Side-chain replacements in a minibinder against an ArsR-type protein

The target is an HTH arsR-type domain-containing protein from Thermodesulfobacteriota.

Target sequence: MNTQYLQTLPDDWEAVARVFSALGDATRQKILLLFEPGESISLKSLTELLPLSRTAVTHHVTTLVRAGLLQPSKRGREVYYSLDLELAIEALDKVRTYAAEMLAASGEQMP

Starting binder sequence: MSEQMRRLKEALEEFMGDNPDEFLDIVEELAENAEDEEKRRALERIADGLEGIIALFEEMEEEQ

Every structure and every verdict on binding here comes from computation, not measurement.

1. The first mutant is F15V+L43A+L56I. In the parent, meaning the best design so far, binder F15 lies against target L92 and R96, binder L43 against target W13, and binder L56 against target Q29. Predicted affinity falls, and the starting design remains the parent. V15 and I56 keep their partners and add target V95 and A26, respectively, but A43 loses the tryptophan. A salt bridge from binder R45 to target E14 and a backbone hydrogen bond from binder G52 to target Q29 also disappear. These losses may outweigh the gains, though no single replacement can be blamed.

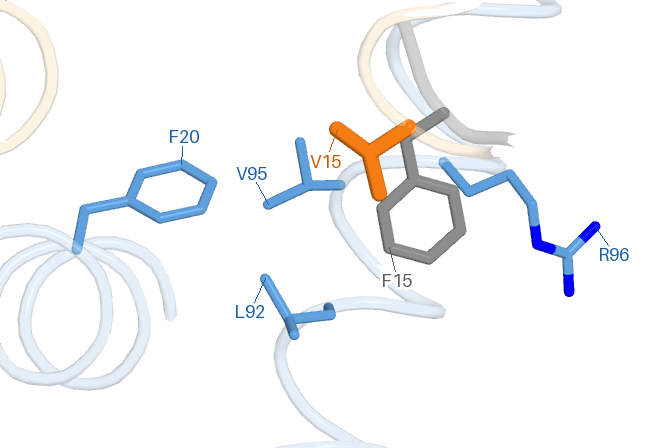
F15V near target F20, L92, V95 and R96, with the old binder laid onto the new pose, the old side chain gray, the new one orange and target residues blue. The close-ups each come from a single predicted structure, whose polar contacts are dashed; the text goes by what most predictions agree on, which may be fewer bonds.

2. R7K exchanges one positive residue for another in the binder's first helix, where the arginine rests on target I89. Predicted affinity holds steady, and the parent is retained. The lysine only grazes I89, while binder E22 picks up target P111. Close contact with I89 from this position appears dispensable.

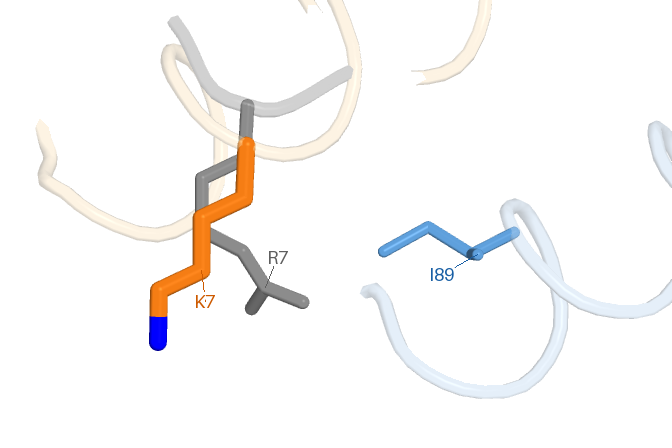
R7K beside target I89.

3. E38S replaces a third-helix glutamate that has no lasting contact with the target. There is little change in predicted affinity, so E38 stays. The serine forms a hydrogen bond to target E14, which may gain little because both groups could otherwise bond to water.

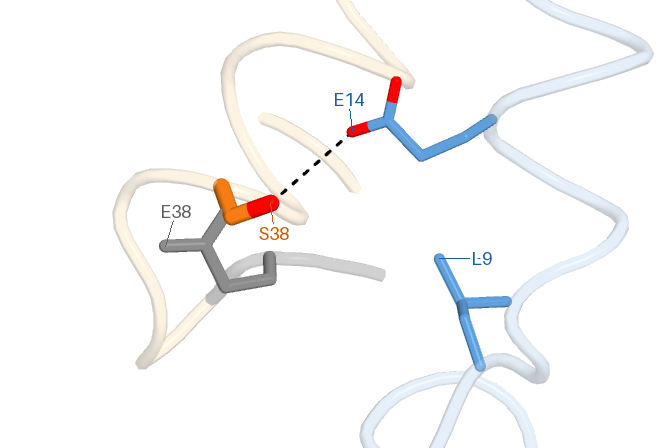
E38S with target L9 and E14.

4. L12V+E38L+G49Y alters the first and third helices. Binder L12 contacts target L92, binder E38 has no regular partner, and binder G49 lies just within reach of target F20 and G24. Predicted affinity falls sharply, and the mutant is discarded. No reliable bound arrangement emerges, so its contacts are unknown. A tyrosine may not fit where glycine lets the helix approach the target closely, but the other replacements could also contribute.

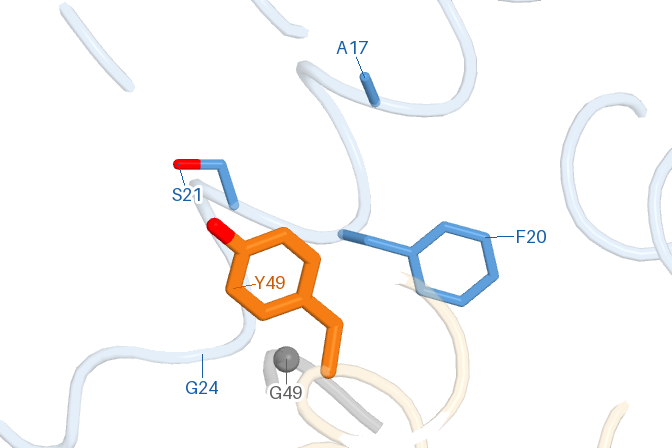
G49Y with target A17, F20, S21 and G24.

5. S2I changes a loop residue near the binder's amino terminus that brushes target F35, P37 and L83. Predicted affinity stays level, and the parent stands. The isoleucine makes only glancing contact with target L33, probably burying too little surface to matter.

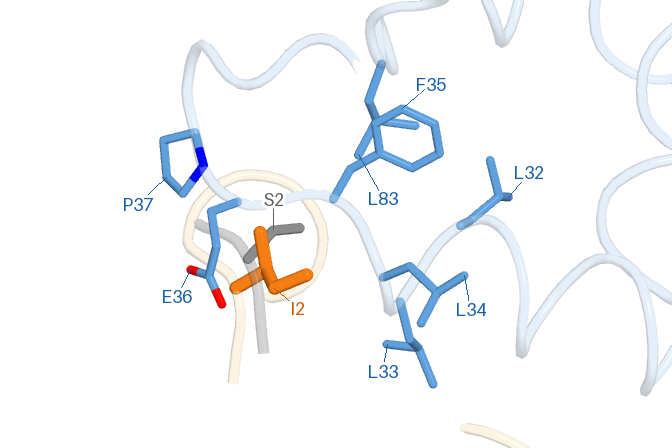
S2I near target L33, F35, P37 and L83.

6. L56F puts an aromatic ring in the third helix, where the leucine meets target Q29. Predicted affinity rises, and this mutant becomes the parent. F56 keeps that contact and extends to target L33, while binder M5 gains target L32. The broader side chain plausibly covers more of this target helix and shields its leucines from water.

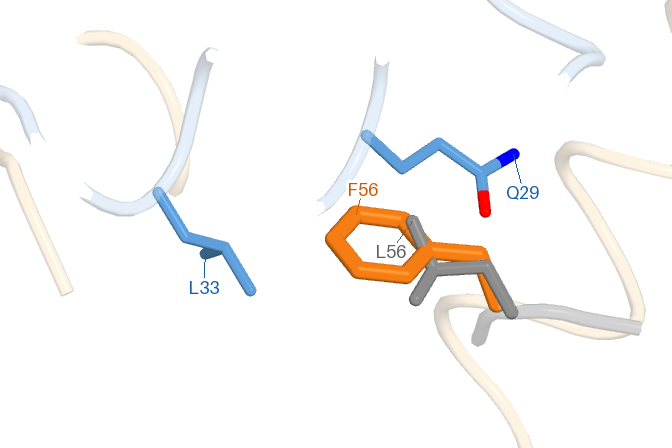
L56F with target Q29 and L33.

7. Q4P replaces a first-helix glutamine that lies against target L83 and L85 and hydrogen-bonds to their backbone. Predicted affinity is essentially unchanged, and the replacement is not adopted. Proline touches both leucines without the hydrogen bonds, and binder M5 loses target L32. Either those bonds are worth little, or proline's rigidity, often tolerated at the start of a helix, offsets their loss.

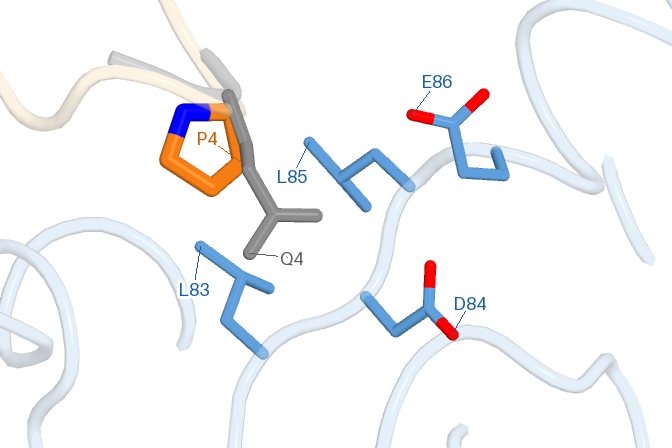
Q4P beside target L83, D84, L85 and E86.

8. F15N+L30R+F56W changes a residue in each helix. Binder F15 contacts target L92, D93 and R96; binder L30 sits against target Y98, A99 and M102; and binder F56 covers target Q29 and L33. The combination makes predicted affinity fall and is dropped. N15 keeps only target R96, with a hydrogen bond, and R30 keeps only target M102. W56 retains both partners, although binder M5 loses target L32. Thinner nonpolar packing at positions 15 and 30 is a likely cause, but the effects cannot be separated.

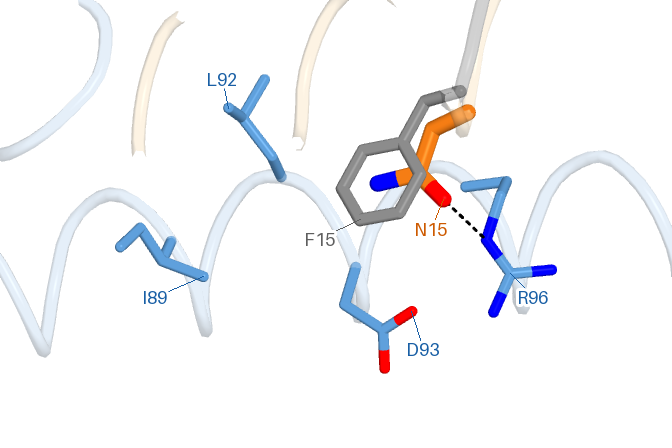
F15N with target I89, L92, D93 and R96.

9. R7E+R45E+G49L reverses two charges and enlarges a glycine. Binder R7 forms a salt bridge with target E86 and touches I89. Binder R45 pairs with target E14, rests on A17 and hydrogen-bonds to S21, while binder G49 skims target F20 and G24. Predicted affinity falls steeply, leaving the parent in place. The mutant cannot be positioned reliably on the target. Its glutamates would face target glutamates, and its leucine may crowd the interface. Mutant 4 also enlarges G49, which suggests a shortage of space there without proving it.

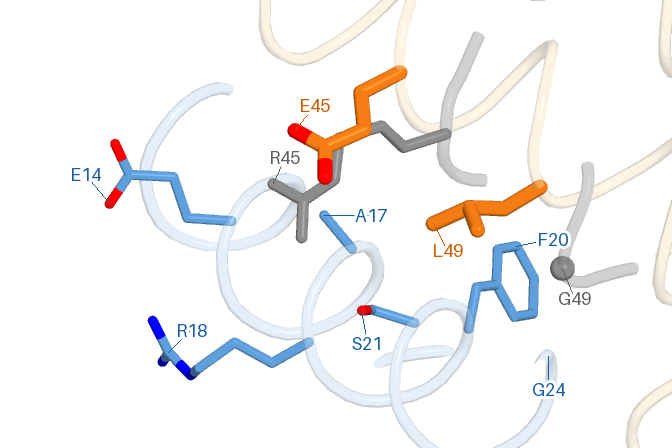
R45E and G49L with target E14, A17, R18, F20, S21 and G24.

10. L8I substitutes an isomer for the first-helix leucine that nestles among target L23, L85 and A88. Predicted affinity falls, so leucine is kept. I8 holds the latter two but misses target L23. Binder Q4 also loses its hydrogen bond to target L83, and binder M5 its contact with target L32. Shape seems to matter here: branching next to the backbone may shorten the side chain's reach and disturb its neighbours.

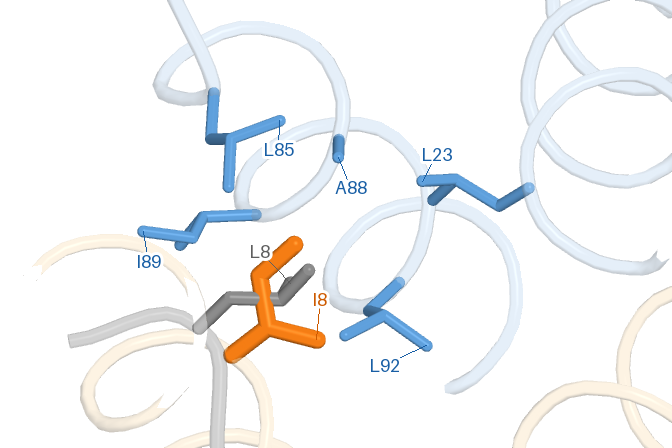
L8I among target L23, L85, A88, I89 and L92.

11. M16A trims a first-helix methionine that makes no persistent contact with the target. Predicted affinity rises, and A16 joins F56 in the parent. The alanine has no regular target partner either, so the contacts do not explain the gain. Its strong preference for helices is one possible contribution.

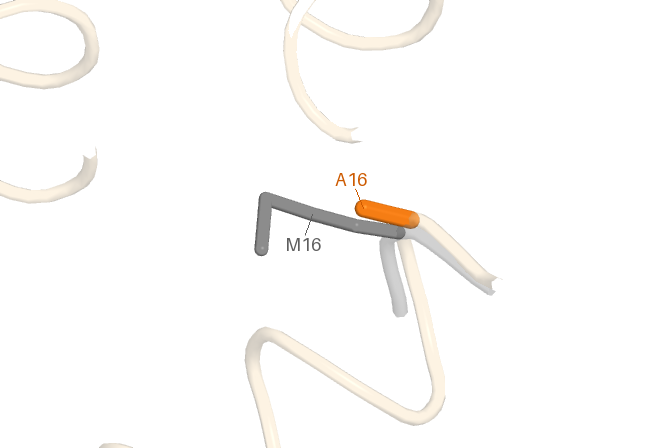
M16A, with no target residue close enough to be drawn.

12. The next mutant is Q4P+F15R+K39L. Binder Q4 contacts target L83 and L85 and bonds to their backbone, binder F15 lies across target L92, D93 and R96, and binder K39 in the third helix meets target W13. Predicted affinity rises, and all three replacements are carried forward. R15 still lies against target L92 and R96, adding a salt bridge to D93 and a backbone hydrogen bond to R96. L39 stays on the tryptophan.

Contacts also shift near the binder's amino terminus. P4 now meets target E36, P37 and L83, and binder E3 reaches target P37. Binder L8 gains target L23 while releasing A88 and I89, and binder M5 leaves target L85. Arginine's combination of a long nonpolar stem and a positive tip is an attractive explanation, especially as Q4P alone is neutral in an earlier parent, but the gain belongs to the set.

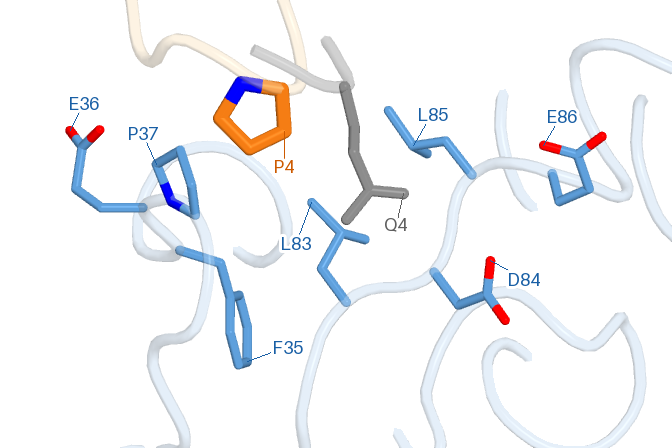
Q4P with target residues including E36, P37, L83 and L85.

13. R15D reverses the charge of the binder arginine that pairs with target D93 and contacts L92 and R96. A fall in predicted affinity follows, and R15 stays. The aspartate touches only target R96, with neither the salt bridge nor the backbone hydrogen bond. This single replacement shows that the position matters in the model, probably through both length and charge, since aspartate is short and would be repelled by target D93.

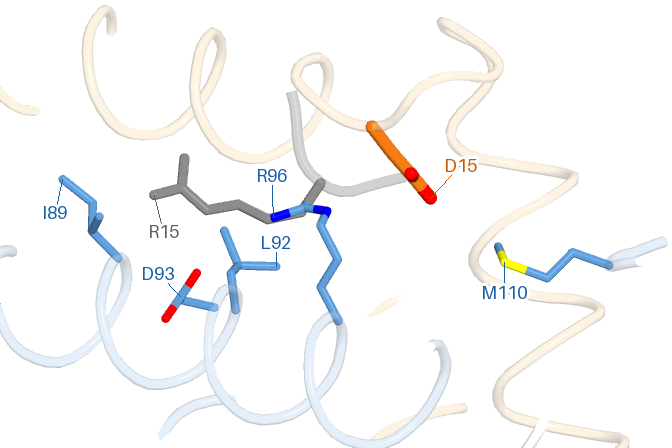
R15D with target I89, L92, D93, R96 and M110.

14. S2T adds a methyl group to the binder loop serine, which lightly touches target L32, L33, F35 and E36. Predicted affinity hardly moves, and serine is retained. Threonine remains peripheral, while binder P4 loses target E36 and binder M5 loses target L32. Neither contact appears essential.

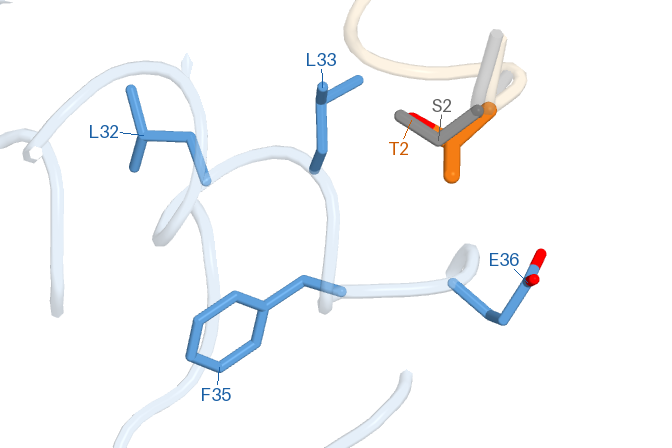
S2T near target L32, L33, F35 and E36.

15. A11W+F23N+M60F adds two aromatic residues and removes one. Binder A11 sits against target I89, binder F23 in the second helix contacts target V95, R96 and M110, and binder M60 grazes target L33. Predicted affinity falls by a wide margin, and the mutant is set aside. W11 lies on target L92 and R96, N23 has no stable partner, and F60 remains marginal. Among other shifts, binder R15 loses target L92 and binder L39 loses target W13. Removing the F23 ring may leave a gap, and W11 may crowd R15, but neither effect is isolated.

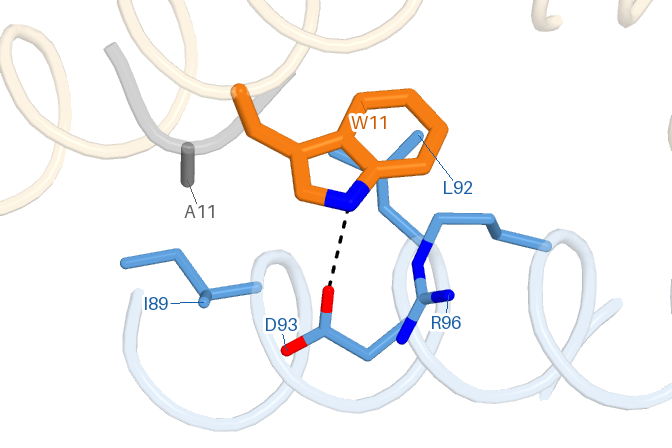
A11W with target I89, L92, D93 and R96.

16. R15F+L50I+F56I restores one starting residue and places two isoleucines in the third helix. In the parent, R15 engages target L92, D93 and R96, L50 meets target F20, and F56 spans target Q29 and L33. Predicted affinity falls sharply, so none is kept. The new residues have the same neighbours, but position 15 loses its salt bridge and hydrogen bond. Binder E3 and P4 leave the target loop around P37, while binder P4, M5 and L8 gain target L85. Lost polar bonds and a poorer fit of the isoleucines could both contribute.

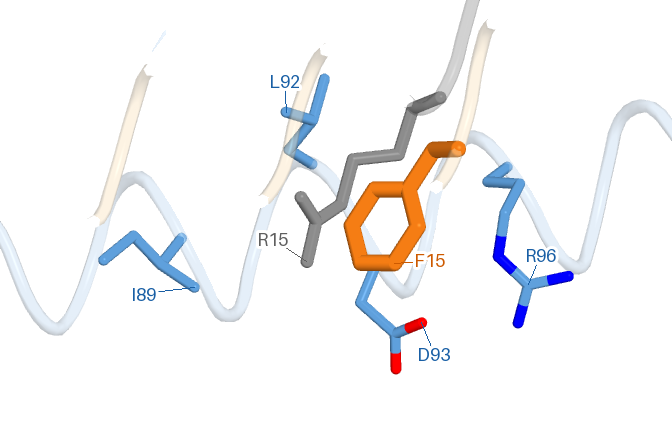
R15F with target I89, L92, D93 and R96.

17. R7K returns in a parent whose R7 forms a salt bridge with target E86. Predicted affinity is about the same, and arginine stays. The lysine makes no sustained target contact, suggesting that this bridge adds little.

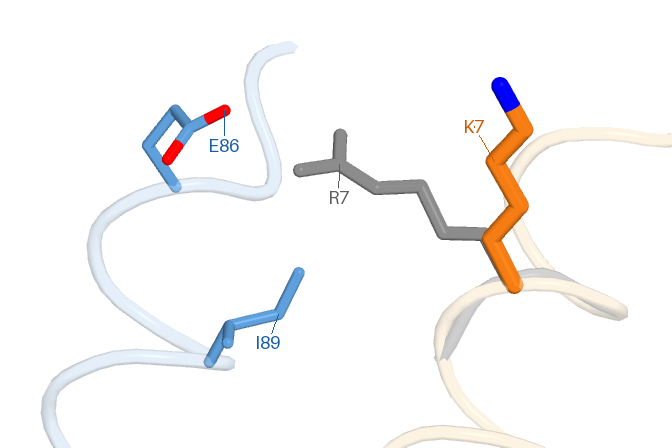
R7K beside target E86 and I89.

18. I53L moves the branch point of a third-helix residue that contacts target F20 and L23. No appreciable change in predicted affinity results, and the parent is kept. L53 retains only target L23, while binder R45 gains a hydrogen bond to target S21. The changes may offset each other, or both may be minor.

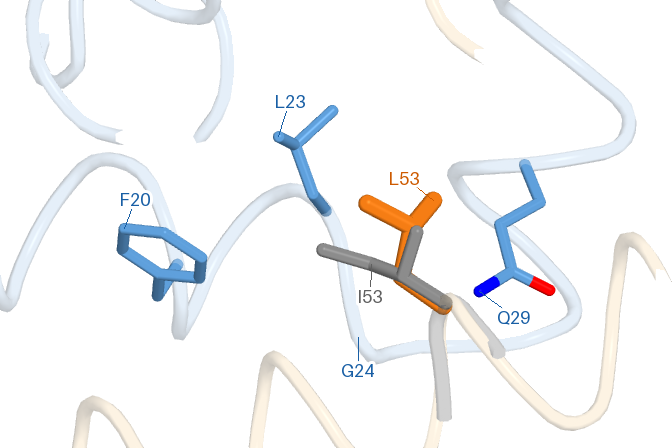
I53L with target F20, L23, G24 and Q29.

19. E29R reverses the charge of a second-helix binder residue with no regular target partner. Predicted affinity remains level, and the replacement is not taken up. The arginine forms a salt bridge with target E108, and binder P4 gains target F35. The new ion pair may only repay the cost of shedding water and ordering flexible side chains.

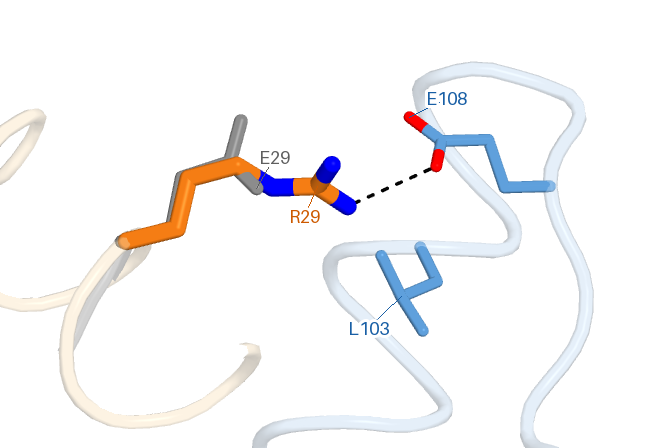
E29R with target L103 and E108.

The best design is mutant 12, which carries Q4P+F15R+M16A+K39L+L56F relative to the start. Its predicted affinity is far higher than that of the starting binder, and its interface is modelled with confidence.

Final binder sequence: MSEPMRRLKEALEERAGDNPDEFLDIVEELAENAEDEELRRALERIADGLEGIIAFFEEMEEEQ

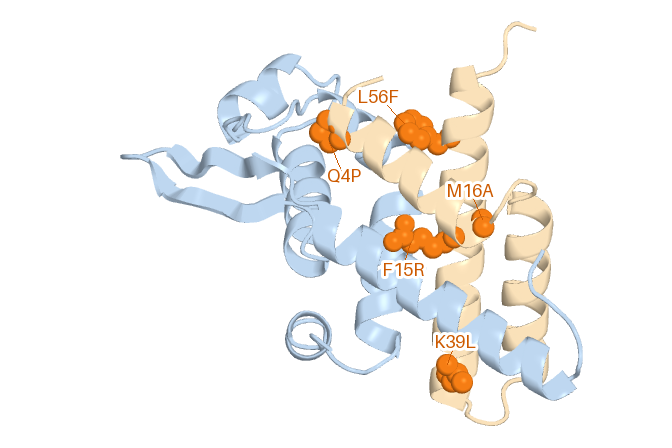
The final complex, with the target pale blue, the binder pale orange and the side chains that differ from the start shown as orange spheres.

The predictions favor a broad nonpolar face built from all three binder helices. In the first, M5 covers target L32 and L33, and position 8 prefers leucine to isoleucine near target L23. In the second, F23, I26 and L30 lie along the target surface that includes V95, Y98, M102 and M110. In the third, L39 meets target W13, while I46, L50 and I53 gather around target F20. Position 56 does better with phenylalanine than leucine against target Q29 and L33. Away from the interface, alanine is favored over methionine at binder position 16.

Among charged binder residues, the best support is for a long, positive side chain at position 15, lying against target L92 and pairing with D93. Binder R45 also complements target E14, though it is never varied alone. The replacements tried singly at binder positions 2, 7, 29 and 38 make little difference, even when they add a polar bond. The predictions disfavor aspartate at position 15 and, on the weaker evidence of combined replacements, bulk at binder G49 or A11, polar residues in place of binder F23 or L30, and acidic residues facing target E14 and E86.